# Tuning a minibinder against Coemansia dihydrodipicolinate synthase

The target is a Coemansia protein annotated as dihydrodipicolinate synthase, possibly a single domain of it. All structures here are predictions, and every effect on binding is read from their computed interfaces rather than measured.

Target sequence: MECIYHEQRSPQIRYKSWTKRELSKYTGSDNGPILIAVKGKVYDVSLGRGFYGTGCAYNVFAGRDASRLLATQSFDDGMTEAELDAPIDSLQDLTDEDLESLDAYVGLFTVKYQCVGDLIED

Starting design, a 64-residue minibinder: SRARRLFIRLAKKTEKGGKLTAKEKKEFVEVVKEDPKYLDGLEALFIYEMDPEAFKREVEKILQ

Here is the predicted structure of the unmutated complex.
Amino acid sequence: MECIYHEQRSPQIRYKSWTKRELSKYTGSDNGPILIAVKGKVYDVSLGRGFYGTGCAYNVFAGRDASRLLATQSFDDGMTEAELDAPIDSLQDLTDEDLESLDAYVGLFTVKYQCVGDLIED
Amino acid sequence: SRARRLFIRLAKKTEKGGKLTAKEKKEFVEVVKEDPKYLDGLEALFIYEMDPEAFKREVEKILQ
């Protein structure tokens, strides 16, 4: 009973720089880690699996730079190869209100989840 | 508590179909730092338009 198998698991998300394509592998599949990038920072949102996990309403953000979707409070049809091949979204066309809303999401993610690195170009 | 009162006020606004402003979101983030049990509720409020059923469940859990 007191033998806690979780203490023996090896997987951990080390702090590092992440490309979008590296990030894309962390969608919560097979009950694995869930990473989301928000405004250039990468967060381990696995504690929020009820929101972002496989089959959950907000899995569309998992493994992606979710900045634009969060800022505009919108969904799309999910990750695409074109998105992964493109440069990091500059967000330069967003309104001041959208950017302030995005900053609130950064605040939420910073309080609730662990930052595990920065989003970088290939 | 301050977090509870703010959460109830913002939840009522969203139930009426209102959207939270960026200022309201920032205010709630700051208040929740003082009372972390409202973190799930904060997250649900931010994304309620995408899943109203999840929002209702989180409101009920937090206000118990």

Binder helix 2 lies along the target helix running from E97 to V111. Binder helix 3 faces the target's F51, Y52, Y58, Y105 and L108, while binder D40 and E43 form salt bridges with target K112. Each variant is compared with the parent sequence, the best design so far.

## 1. K26G, E43R, I47Q

Binder K26 rests on target E100 and A104, and I47 on target Y58 and Y105. Binder E43 hydrogen-bonds to target Y52 and Y113 besides pairing with K112. The modelled interface deteriorates sharply, and no reliable pose emerges. Arginine facing K112 probably turns attraction into repulsion, though the other replacements may contribute.

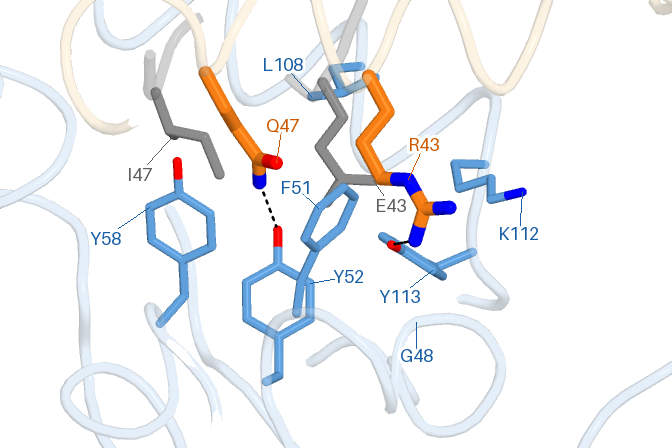
E43R and I47Q near target Y52, Y58, K112 and Y113, with old side chains gray, new ones orange and target residues blue. Here and below, any dashes link polar atoms that lie close in one sampled model; some don't hold up in repeat predictions, and the text doesn't count them.

## 2. E43I, D51N

Binder E43 anchors on target Y52, K112 and Y113, and loop residue D51 touches target A57. The predicted loss is large, and the binder's placement becomes uncertain. Isoleucine can form neither the salt bridge nor the side-chain hydrogen bonds, a likely cause.

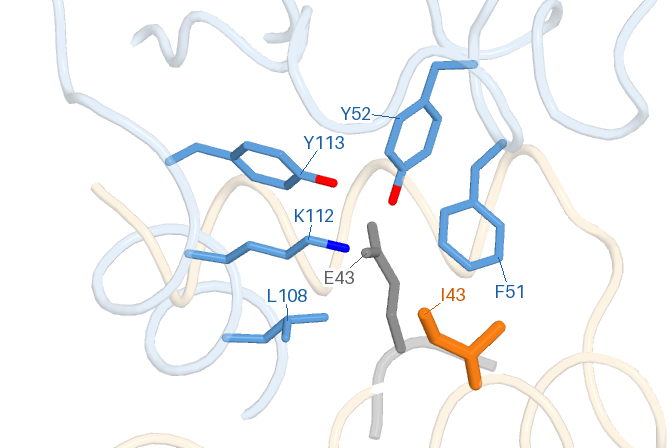
E43I laid onto the parent's pose, beside target Y52, K112 and Y113.

## 3. L39V, F46V, I47V

Binder L39 contacts target V111 and K112, F46 covers target A104, Y105 and L108, and I47 meets target Y58 and Y105. This variant ranks far worse and cannot be docked convincingly. Valine shrinks each side chain and suits helices poorly, so both packing and helix 3 may suffer.

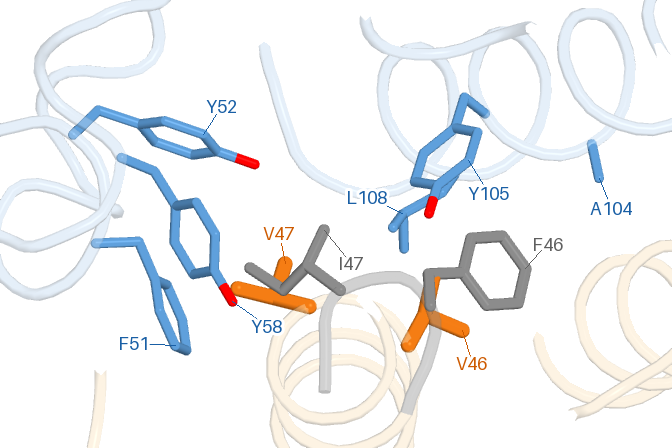
I47V and F46V near target Y58, A104, Y105 and L108.

## 4. K25H, L42I

Binder K25 hydrogen-bonds to target Q73 and S101, and L42 leans on target L108. By the model, the variant is less likely to bind, with no trustworthy pose. Histidine may lack lysine's reach, or isoleucine's branch near the backbone may fit poorly.

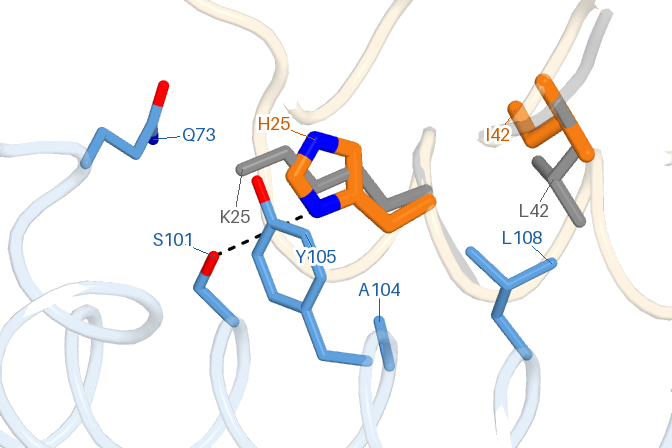
K25H and L42I near target Q73, S101 and L108.

## 5. V29A, M50L

Binder V29 sits over target G107, and M50 against target F75. The result is inferior by the score. L50 keeps F75 and adds target F61, but A29 loses steady contact and other helix 2 contacts lapse. Alanine may be too small to fill the space above glycine.

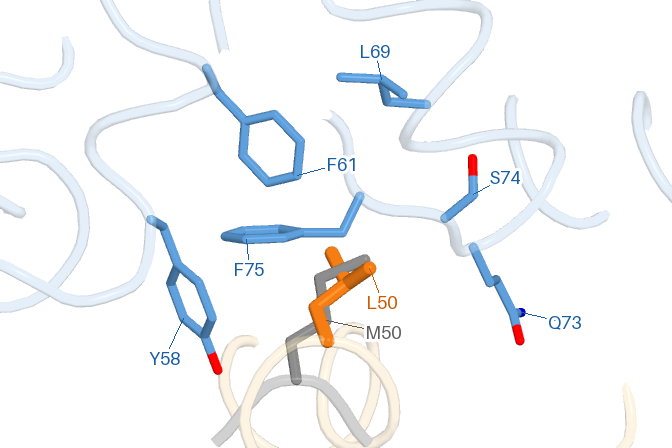
M50L near target F61 and F75.

## 6. A22H, K25M, E43I

Binder A22 lies by target E97, E100 and S101, K25 bonds to target Q73 and S101, and E43 pairs with target K112. A large predicted loss follows, without a dependable pose. E43I recurs from variant 2, casting suspicion on the missing carboxylate, although methionine also removes K25's hydrogen-bonding group.

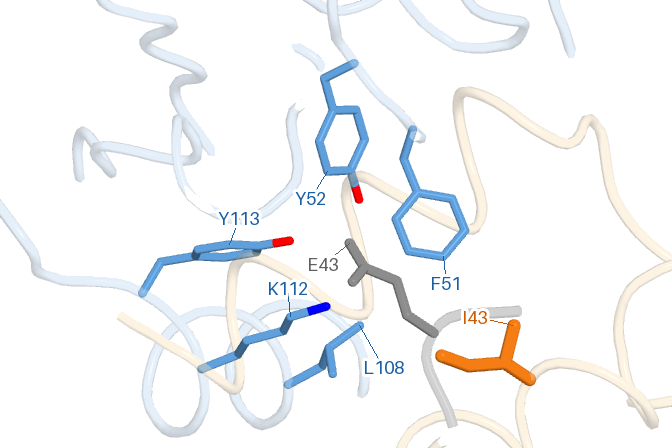
E43I laid onto the parent's pose, facing target F51, Y52, K112 and Y113.

## 7. A22N, K26H, K33V

Binder A22 and K26 flank target E100, and K33 touches target V111. The ranking is essentially unchanged, and the parent sequence stays. N22 and H26 hydrogen-bond to the target backbone at E97 and E100 respectively, and V33 contacts target Y5 and V111. These peripheral positions seem to allow some variety.

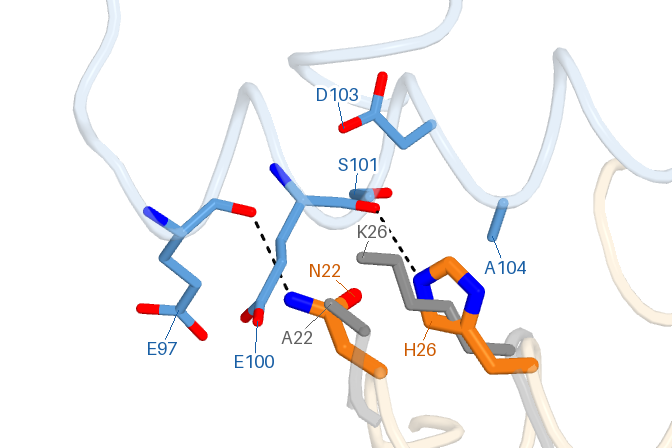
A22N and K26H along target E97, E100, S101, D103 and A104.

## 8. E43R, I47G, D51A

Binder E43 pairs with target K112, I47 lies against target Y58 and Y105, and D51 borders target A57. The variant is far less likely to bind, by the model, and its pose is unresolved. Charge reversal is again suspect, while glycine removes packing and may loosen the helix.

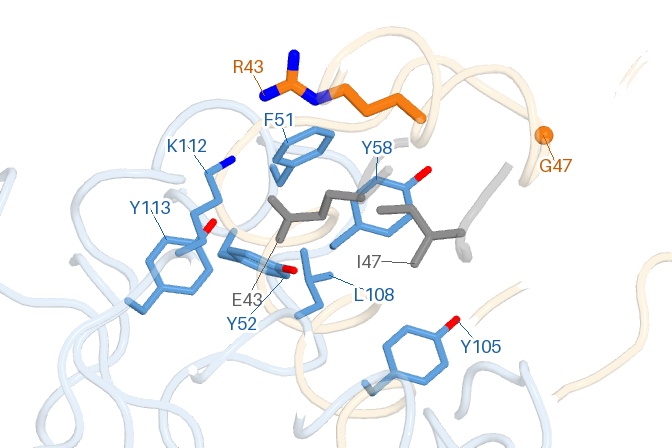
E43R and I47G laid onto the parent's pose, near target Y58, Y105 and K112.

## 9. L39K, E43D

Binder L39 touches target V111 and K112, and E43 reaches target Y52, K112 and Y113. The modelled interface improves greatly, making this the new parent sequence.

The pose shifts. D43 keeps the K112 salt bridge but trades Y52 and Y113 for target Y58, and K39 contacts only K112. Binder K26 gains a salt bridge with target E100. The shorter acid may suit the shifted pose, but neither replacement can be credited alone.

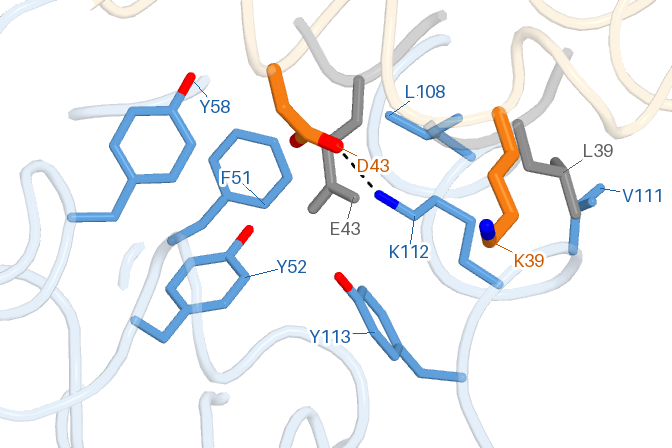
E43D and L39K near target F51, Y52, Y58, V111 and K112.

## 10. D43E, M50V

Binder D43 contacts target F51, Y58 and K112, and M50 touches target F75. The variant ranks much worse. E43 recovers its bonds to target Y52 and Y113, and V50 meets Y58 and F75, but binder A22 and K25 lose hydrogen bonds. Helix 2 may be seated less well, with either replacement possibly responsible.

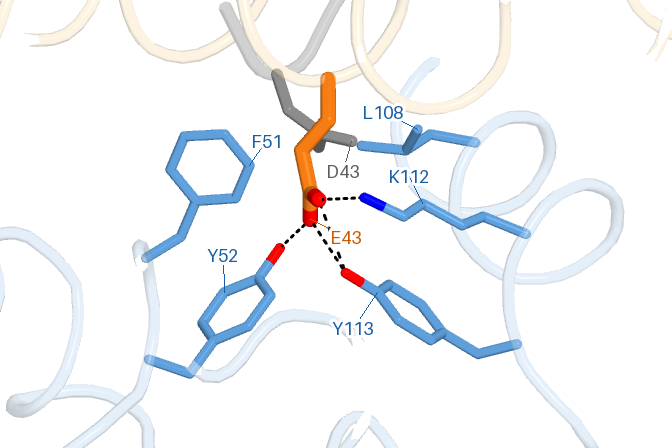
D43E near target Y52, K112 and Y113, with the old binder laid onto the new pose.

## 11. A22L, I47V

Binder A22 makes a backbone hydrogen bond to target E97, and I47 now touches target F51, A57 and Y58. The pair is far inferior by the score. L22 loses the E97 bond, V47 loses A57, and binder K25 lets go of target S101. Leucine may suit this polar patch poorly, and valine may underfill the aromatic one.

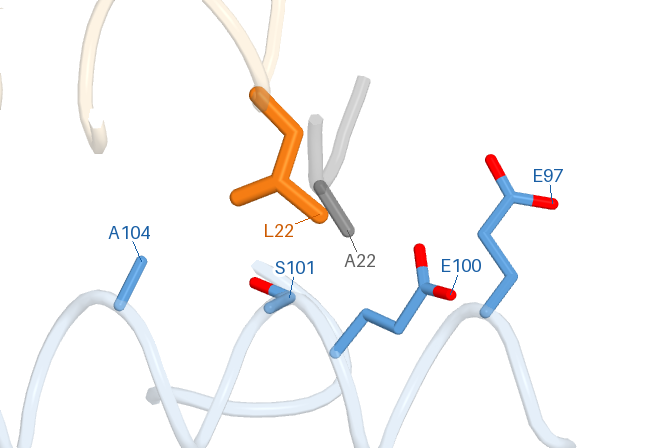
A22L beside target E97, E100 and S101.

## 12. L42E, E58Q

Binder L42 rests on target Y105 and L108, while binder E58 only grazes target F51. The modelled interface deteriorates severely, leaving no credible pose. The cost of burying a charge against those hydrophobic side chains is the likelier explanation.

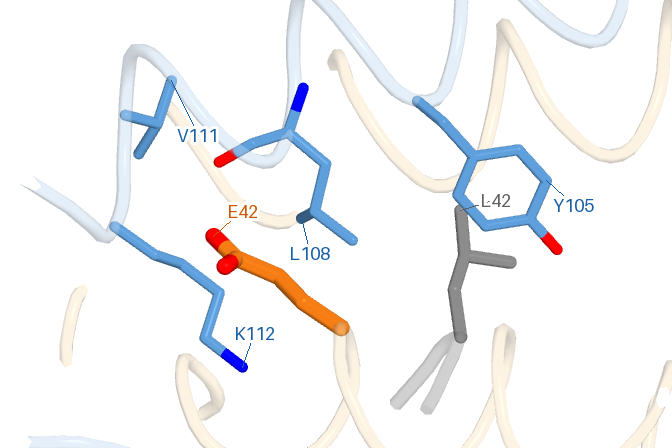
L42E laid onto the parent's pose, near target Y105 and L108.

## 13. L42Y, M50E

Binder L42 contacts target Y105 and L108, and M50 contacts target F75. The model predicts a large loss. Both new residues keep those partners, so contacts alone explain little. Tyrosine's bulk may disturb neighboring helix 2, whose contacts rearrange, and glutamate is probably a poor match for phenylalanine.

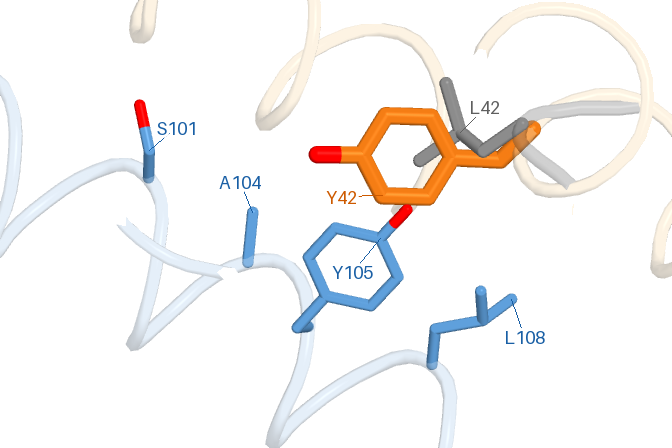
L42Y against target Y105 and L108.

## 14. T14V, D43E, I47M

Binder T14 has no lasting target contact, D43 pairs with target K112, and I47 touches target F51, A57 and Y58. This variant is superior by the score and becomes the parent sequence.

The pose moves again. V14 stays off the interface, E43 regains target Y52 and Y113, and M47 reaches target Y52, Y58, F61 and Y105. Flexible methionine plausibly fits deeper among these rings. D43E also appeared in variant 10, so the better acid length probably depends on its neighbors.

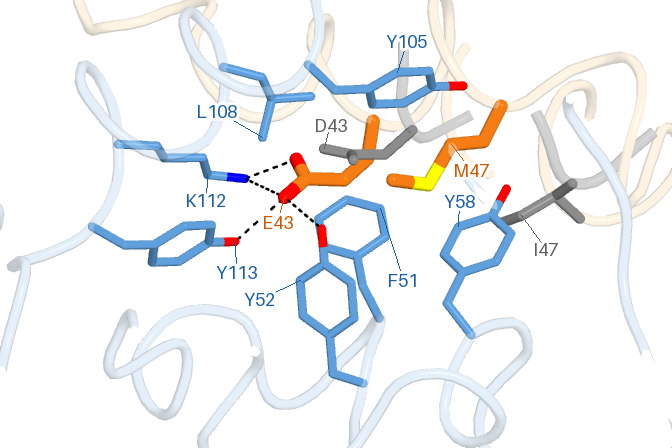
D43E and I47M among target Y52, Y58, Y105, K112 and Y113.

## 15. A44G, D51A

Binder A44 makes no consistent contact, and D51 lies against target A57 and Y58. The outcome is a predicted gain, and both replacements carry forward. G44 brushes target F51, while binder A51 contacts target F75 and forms a backbone hydrogen bond with Y58. Binder A22 and K25 recover their hydrogen bonds.

Smaller, uncharged residues may permit closer seating. D51A did not rescue variant 8, which also lacked the acid at 43.

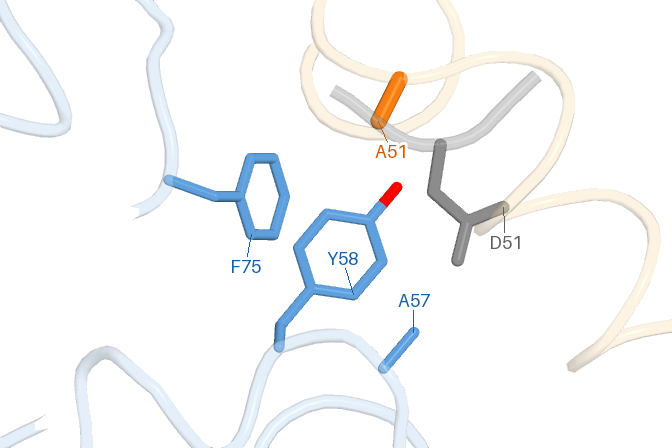
D51A near target A57, Y58 and F75.

## 16. L42V, A54S

Binder L42 leans on target L108, and A54 lightly touches target A57 and Y58. The variant ranks far worse. V42 hardly reaches L108, and S54 makes no steady contact. Together with variants 4, 12 and 13, this suggests that position 42 needs leucine's shape as well as its hydrophobicity.

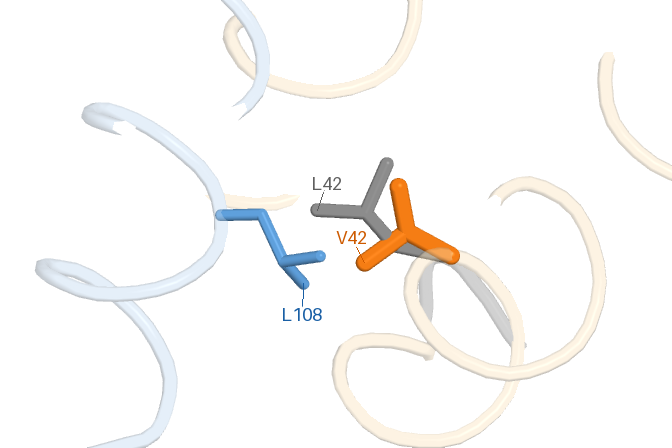
L42V opposite target L108.

## 17. E43A, F46L

Binder E43 bonds to target Y52, K112 and Y113, and F46 spans target A104, Y105 and L108. By the model, binding becomes much less likely, and no pose is well supported. Losing both the carboxylate and the ring probably strips the center of the interface.

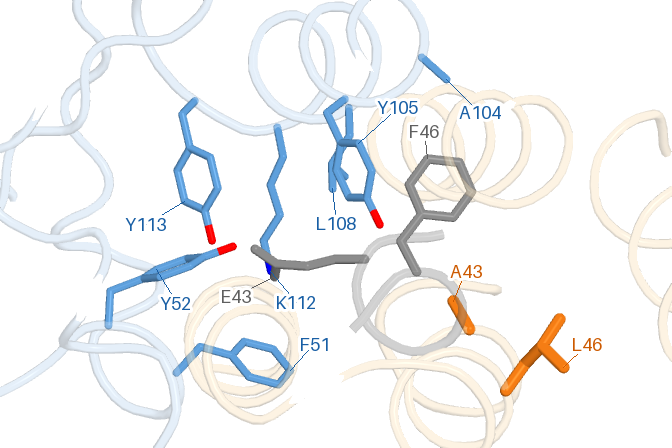
E43A and F46L laid onto the parent's pose, near target Y52, Y105, L108 and K112.

## 18. A22P, V29I

Binder A22 bonds through its backbone to target E97, and V29 covers target A104 and G107. The predicted loss is large. I29 keeps the same partners, but P22 retains only target E100, and binder K26 loses its contacts. Proline lacks a backbone NH to donate, which may explain the missing E97 bond; isoleucine might also crowd the helices apart.

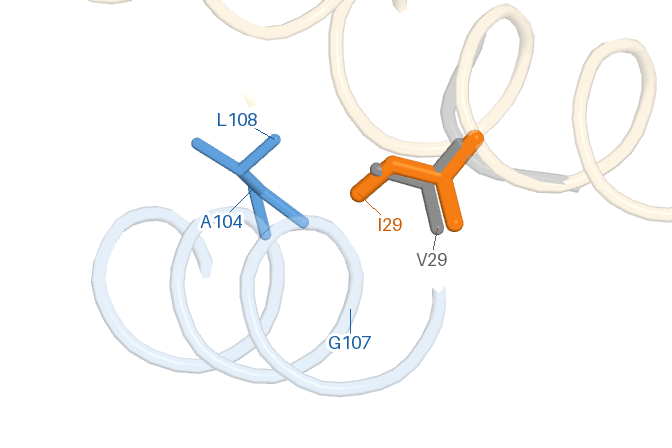
V29I over target A104, G107 and L108.

## 19. K33E, D40G, E43D

Binder K33 touches target V111, while D40 and E43 both pair with target K112. The variant is far inferior by the score, with an uncertain pose. Aspartate at 43 was compatible with a gain in variant 9, so the loss may reflect its changed surroundings, the removal of D40, or K33E.

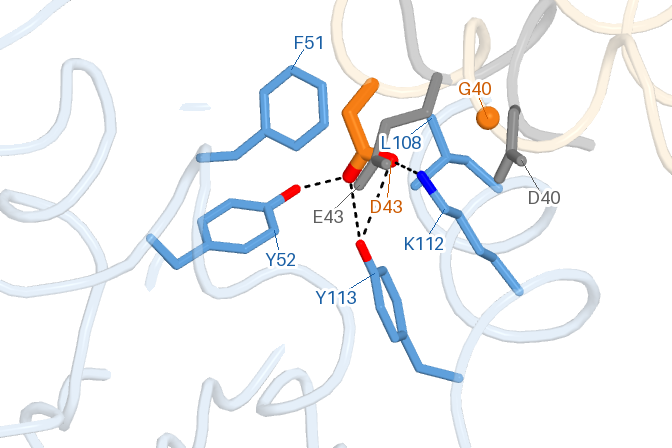
E43D and D40G near target Y52, K112 and Y113.

## The final design and what the target favors

Variant 15 is the best overall: SRARRLFIRLAKKVEKGGKLTAKEKKEFVEVVKEDPKYKDGLEGLFMYEMAPEAFKREVEKILQ

It carries T14V, L39K, A44G, I47M and D51A, with position 43 back at glutamate. It ranks far better than the start, and its predicted interface is confident.

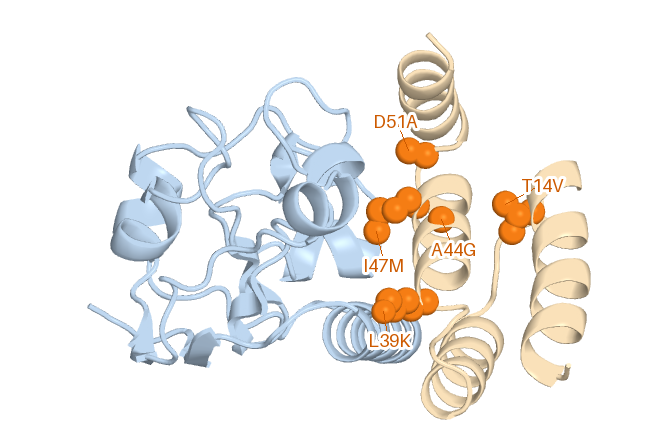
The final complex, with the target pale blue, the binder pale orange and side chains that differ from the start as orange spheres.

Every variant combined replacements, so preferences at single positions remain inferences. The predictions most clearly favor an acid at binder position 43, facing target K112. In the final pose glutamate also reaches target Y52 and Y113, and binder D40 shares the lysine.

Beside this anchor, they favor hydrophobic side chains of the right shape: binder L42 and F46 over target L108, and flexible M47 and M50 among target Y58, Y105 and neighboring rings. Small residues at binder 44 and 51 accompany a predicted gain. On helix 2, they favor K25 reaching target Q73 and S101, valine at 29 above target G107, and alanine or asparagine at 22.

The predictions argue against basic or nonpolar residues at 43, departures from leucine at 42, smaller side chains at 46 or 47, shorter or charged ones at 50, and bulky residues or proline at 22.